The target was a Roadblock/LAMTOR2 domain-containing protein from a Patescibacteria bacterium.

Target sequence: MNQEAKEKKEKFQKIILSIITELIEPKKICVIVLANGRYVGIKTTEKDEEKLLKDGLFNNIKKTIVDISNKIYGKGTVTINLRGTF

Starting nanobody: QVQLVESGGGLVQPGGSLRLSCAASGSISSLIAVGWYRQAPGEQRESVASMNFLGGTRYADSVKGRFTISRDNAKNTVALQMNSLKPEDTAVYYCHAKFLRDDEVEEYWGQGTQVTVSS

The predicted pose of the binder on its target:
């Protein structure tokens, strides 16, 4: 991975973390960005995952993540998944 | 750059009410979250109330049911209505906001406004 790609990945991860932190204040969270921003994996605690899934919150977070991915990486399909719990 | 200015602090009796306001000015960008923190002498700054960009609110347990955060997007202001005030609420109250500008997260703090609850 070249330096530009590494910088884009780190920026994207930081933004996603900031957004999720302000929405649910997770006790533990890991954000994984792969495939040049086309894959985002989120792992958190069981309790915090339940918070994400309430009232359509995760769907809103996904829309925001897609918008940010398009700004950083250009238009494309983005897969966003929960990757199990801590 | 963004400047945050608090107002509405003061001295109030226990059981009384105050309304704090925070006005944002300058080069406003996309809001992530806005809220209020407080710090009493000798203590760590603590979160009191916040509102995220989807309108969800969060309150410290010590203020739930007594404090209400609200936002006026047209005026770029956020307010904290504080009812049933207690001496333990005495602190400097700070406005805090996170913005997304382009692809950078920016945080701003106000200068603080003193709230004193004393008989």
């Amino acid at each position: 991975m070249n330096q530009e790609a590494k910088e884009k990945k780190e920026k994207f991860q930081k933004i996603i973390l900031s957004i999720i932190t302000e929405l649910i204040e997770p006790k533990k969270i890991c954000v994984i960005v792969l495939a040049n921003g086309r894959y985002v994996g989120i792992k958190t605690t069981e309790k915090d995952e339940e918070k994400l899934l309430k009232d359509g919150l995760f769907n809103n977070i996904k829309k925001t993540i897609v918008d940010i991915s398009n700004k950083i990486y250009g238009k494309g399909t983005v897969t966003i998944n929960l990757r199990g719990t801590f | 750059q963004v400047q945050l200015v608090e107002s509405g602090g003061g001295l109030v009796q226990p059981g009384g009410s105050l309304r704090l306001s925070c006005a944002a000015s300058g080069s406003i960008s996309s809001l992530i979250a806005v809220g209020w923190y407080r710090q009493a002498p000798g203590e760590q700054r603590e979160s009191v109330a916040s509102m995220n960009f989807l309108g969800g609110t969060r309150y410290a347990d010590s203020v739930k049911g007594r404090f209400t955060i609200s936002r006026d997007n047209a005026k770029n202001t956020v307010a904290l209505q504080m009812n049933s005030l207690k001496p333990e609420d005495t602190a400097v109250y700070y406005c805090h906001a996170k913005f997304l500008r382009d692809d950078e997260v920016e945080e701003y703090w106000g200068q603080g406004t003193q709230v004193t609850v004393s008989s």

Every structure and outcome here was computed, so "better" and "worse" reflect predictions and not measured affinities.

The first mutant carried D103→L in the nanobody's CDR3, and predicted binding was improved. The aspartate had formed a salt bridge with target K11, whereas leucine lay against target I15, K71 and I72. Nonpolar contact, which lysine's long stem can also supply, apparently outweighed the lost charge pair. This mutant became the parent.

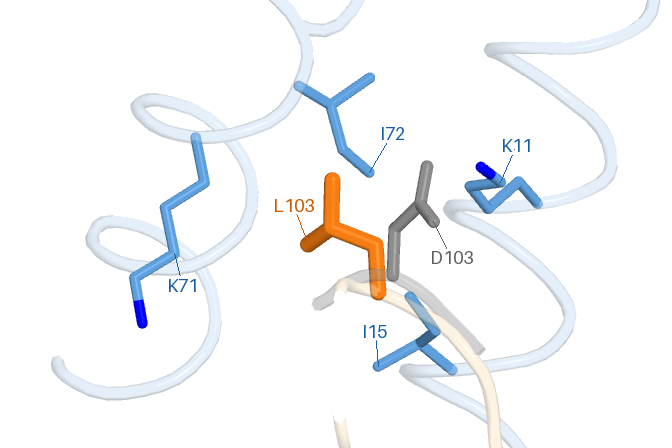
D103→L, with the old side chain gray, the new one orange, and target K11, I15, K71 and I72 blue. Throughout, dashed lines are the polar contacts of just the one model drawn; the discussion ignores those that don't recur across predictions.

With L100→A, also in CDR3, predicted affinity fell. Leucine had reached target I15 and I68, but alanine only grazed I15, probably leaving this hydrophobic patch poorly covered. The parent kept L100.

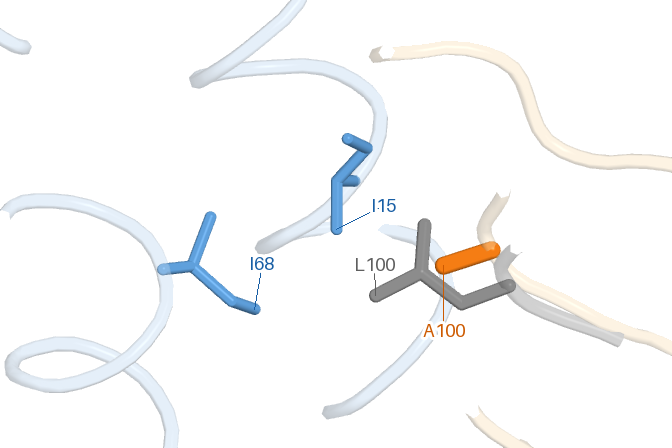
L100→A beside target I15 and I68.

In CDR2, F53→H was disfavored by the calculation. Phenylalanine had rested on target I19 and L23, while histidine merely brushed these and T64. A smaller, more polar ring seemed a poor match for that greasy helical surface, so F53 stayed.

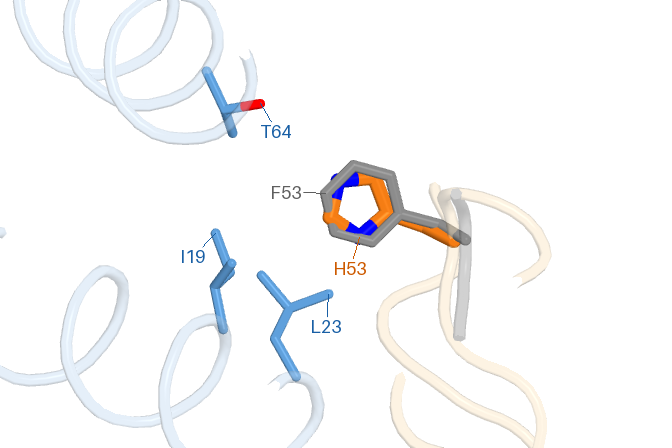
F53→H with target I19, L23 and T64.

The next mutant combined N52→H in CDR2 with F99→V in CDR3, and the predicted effect was positive. Histidine kept asparagine's contact with target L23 and added E22, while nanobody R58 gained a hydrogen bond to the E22 backbone. Neither residue at 99 touched the target steadily. This comparison could not separate the substitutions, and both passed into the new parent.

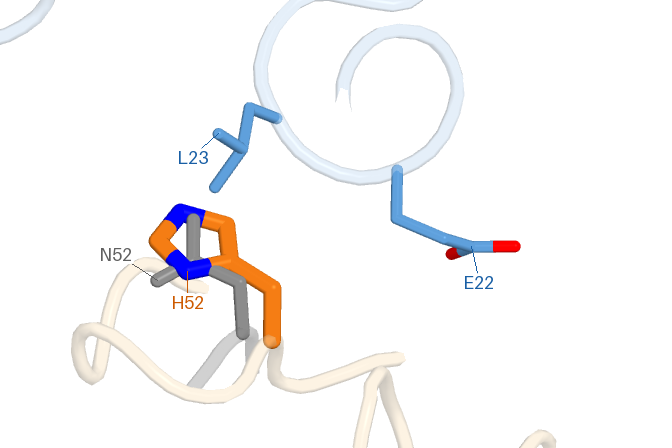
N52→H next to target E22 and L23.

Together, K98→R and L103→Y in CDR3 were predicted to be strongly deleterious. In the parent, K98 had formed a salt bridge with target E22, and L103 had leaned on target K71 and I72. The mutant could not be placed reliably on the target, so neither bulkier side chain could be singled out. Both were dropped.

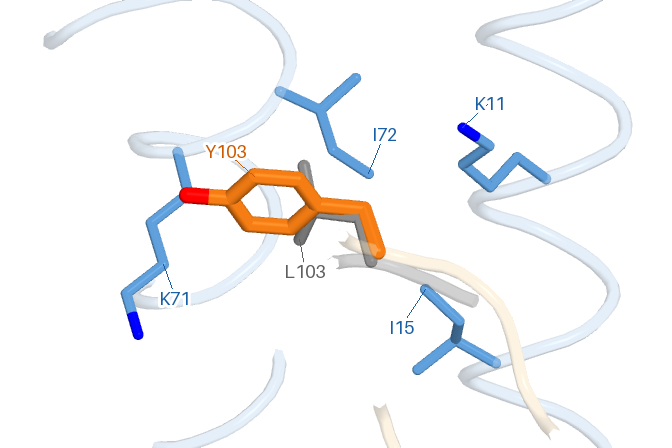
L103→Y with target K11, I15, K71 and I72.

Predicted affinity fell sharply with I32→F in CDR1. Isoleucine had touched target I19 and E22; phenylalanine met S18 and I19 instead. Nanobody R58 also lost a hydrogen bond to the target L23 backbone, and nanobody V105 lost target S18. The ring may have been too large to fit without displacing its neighbors, and I32 was retained.

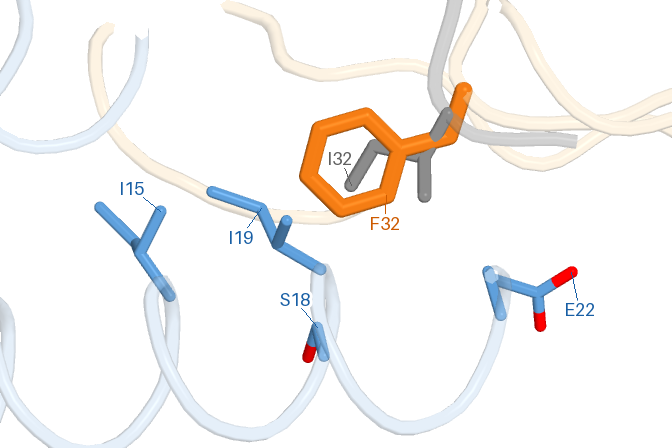
I32→F among target I15, S18, I19 and E22.

For L103→F, predicted binding was reduced. The ring met target K71 and I72 just as leucine had, but nanobody I32 lost target I19, and nanobody R58 lost its bond to the target L23 backbone. Shape therefore seemed to matter here as well as hydrophobicity. Leucine stayed.

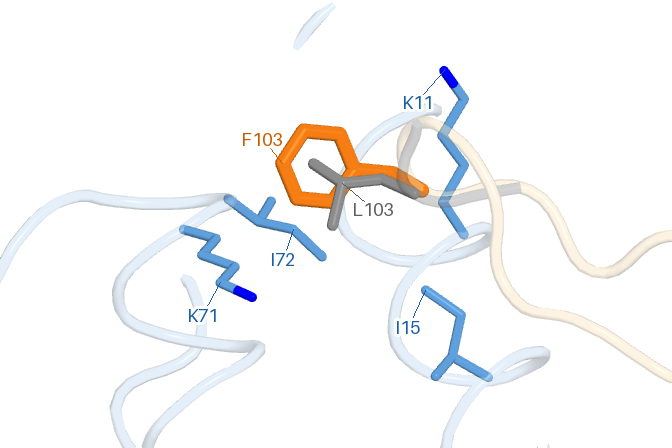
L103→F near target K11, I15, K71 and I72.

Pairing H52→N with V99→R had a negative predicted effect. Asparagine preserved histidine's contacts with target E22 and L23 and hydrogen-bonded to the E22 backbone, while position 99 still had no lasting target contact. Elsewhere, nanobody F53 and R58 both lost hold of target L23. These changes did not reveal which substitution was responsible, and neither was kept.

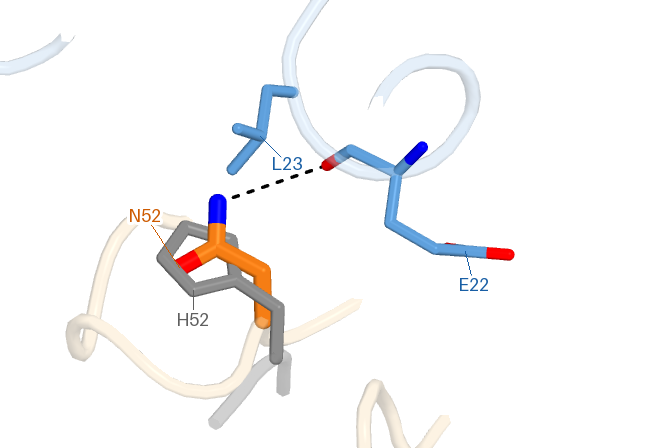
H52→N alongside target E22 and L23.

K98→F was heavily disfavored by the calculation. Phenylalanine still touched target E22 but could not replace lysine's salt bridge, and nanobody I32, F53 and L54 lost contacts with target E22 or L23. Putting an uncharged ring against the carboxylate was probably costly, despite new contacts elsewhere. The parent kept K98.

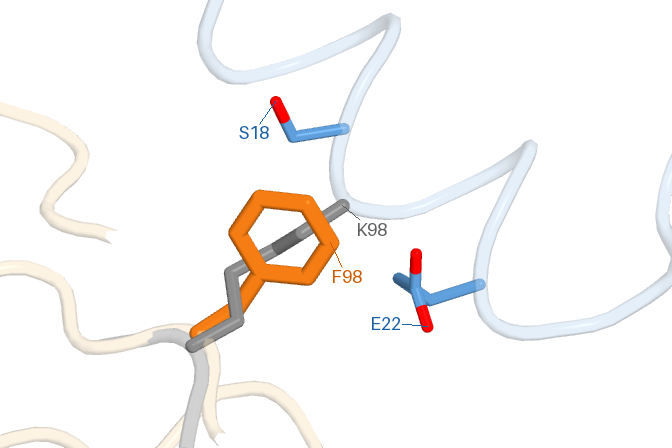
K98→F with target S18 and E22.

Predicted affinity also fell with R58→W in CDR2. Arginine had hydrogen-bonded to the backbone of target E22 and L23 and formed a salt bridge with E25. Tryptophan only skimmed target E22, L23 and K51, and nanobody F53 lost target I19 and L23. The end of this target helix likely suited a flexible, positive hydrogen-bond donor, and R58 remained.

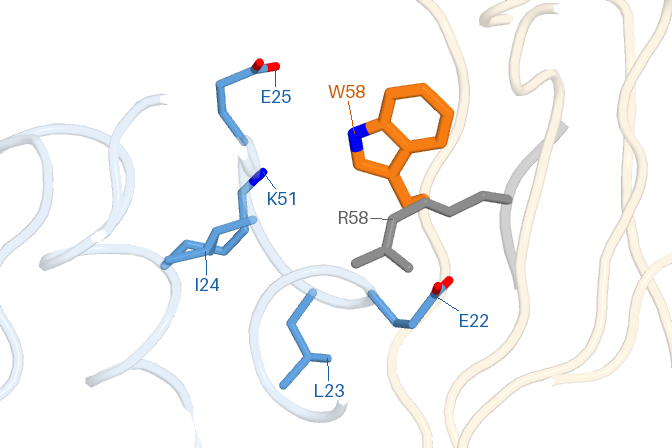
R58→W with target E22, L23, I24, E25 and K51.

V105→T in CDR3 was predicted to be deleterious. Valine had sat against target I15 and S18, whereas threonine made only glancing contact with S18. The two are similar in size, so trading a methyl for a hydroxyl beside I15 plausibly explained the loss. Valine was kept.

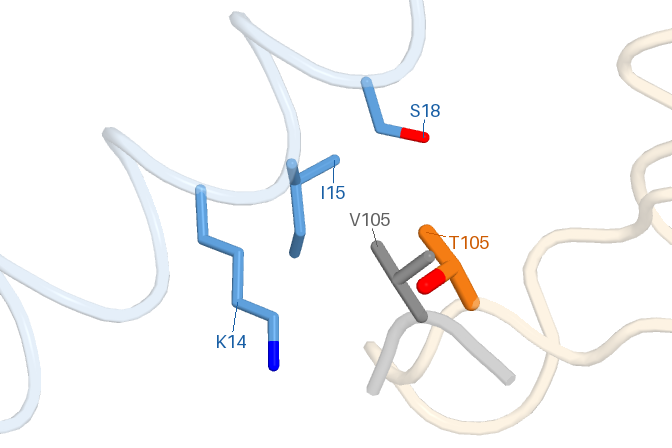
V105→T near target K14, I15 and S18.

When L100→F was combined with L103→E, predicted binding was greatly reduced. The leucines had covered target I15, I68, K71 and I72, and without them no dependable binding arrangement emerged. Crowding at 100 or charge at 103 could have been responsible. The parent stood.

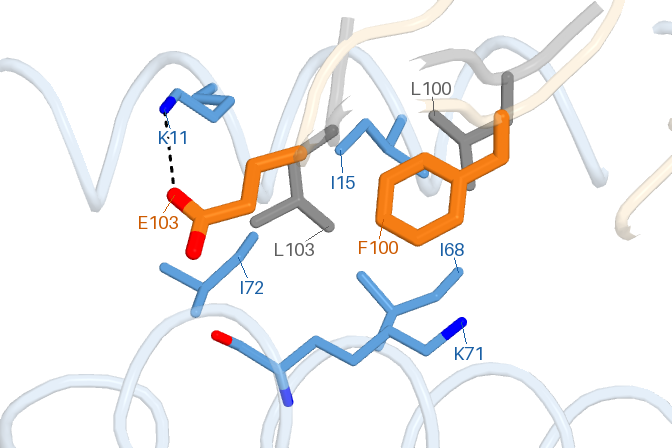
L100→F and L103→E with target K11, I15, I68, K71 and I72.

On its own, H52→N was predicted to be neutral, and the parent kept histidine. Asparagine held on to target L23 but gave up E22, evidently at little cost. This suggested that position 99 had driven both earlier paired results, with valine preferred over phenylalanine and arginine. Target contacts did not explain that preference; an effect on CDR3 shape was one possibility.

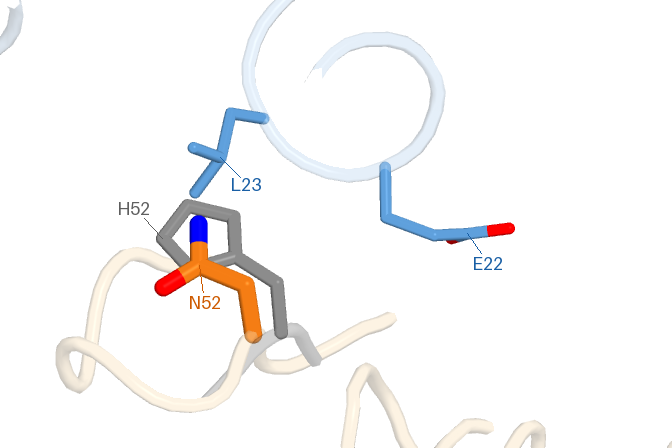
H52→N as a single substitution, with target E22 and L23.

With L54→S in CDR2, predicted affinity rose substantially. Leucine had lain on target L23, whereas serine sat against L57 and I61 and made a backbone hydrogen bond with target N60. Nanobody S50 and H52 gained hydrogen bonds to the backbone of target E22 and I19, respectively, while nanobody R58 lost its bonds to the E22 and L23 backbone. The smaller residue seemed to let CDR2 settle into a new position. This mutant became the parent.

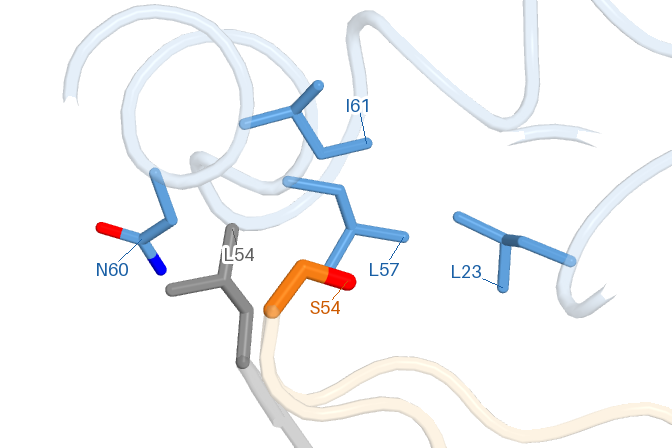
L54→S, with the old binder laid onto the new pose, beside target L23, L57, N60 and I61.

For I28→L in CDR1 together with R101→I in CDR3, predicted binding was unchanged. Neither position engaged the target consistently before or after, which fitted the result. Neither substitution was adopted.

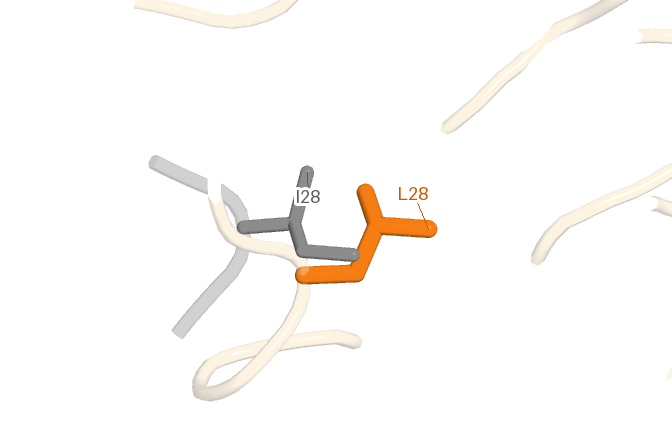
I28→L, with no target residue close enough to be drawn.

R101→I alone was likewise predicted to be neutral. Neither arginine nor isoleucine made steady contact, so the target appeared indifferent to charge at this position. The parent kept R101.

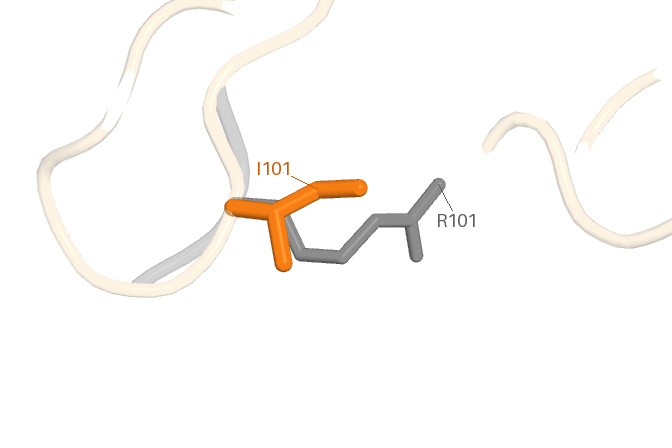
R101→I, with no target residue near enough to be shown.

The best design overall carried N52→H, L54→S, F99→V and D103→L. It was strongly favored over the start by the calculation, and its interface was modelled with confidence.

Final nanobody: QVQLVESGGGLVQPGGSLRLSCAASGSISSLIAVGWYRQAPGEQRESVASMHFSGGTRYADSVKGRFTISRDNAKNTVALQMNSLKPEDTAVYYCHAKVLRDLEVEEYWGQGTQVTVSS

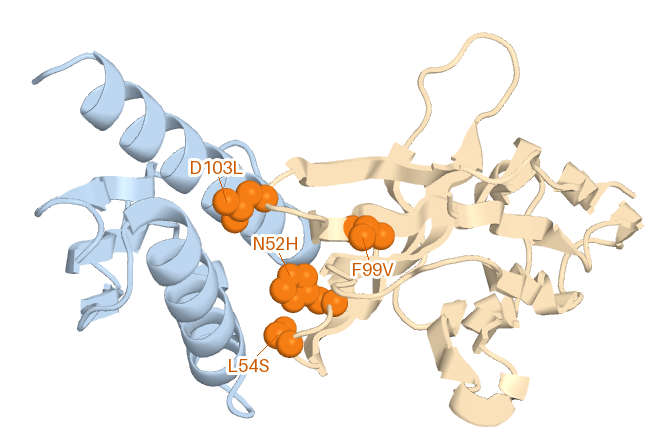
The whole final complex, with the target pale blue, the binder pale orange and the side chains that differ from the start as orange spheres.

Taken together, the predictions favored medium-sized aliphatic side chains over the target's I15, I68, K71 and I72 and the neighboring S18: leucine at nanobody positions 100 and 103, and valine at 105. Around target I19 and E22, they favored isoleucine at 32, phenylalanine at 53 and a lysine at 98 to pair with E22. Arginine was preferred to tryptophan at 58, and in the final model it hydrogen-bonded to the target T21 backbone. Near target L57, N60 and I61, a small serine at 54 was much preferred to leucine. Valine appeared best at 99 despite having no steady contact, while 28, 52 and 101 tolerated the alternatives tried.

The predictions argued against aromatic rings at nanobody positions 32, 58, 98 and 103, against shrinking L100, and against more polar residues at 53, 103 and 105. They favored a close nonpolar fit, with positive charge kept beside target E22.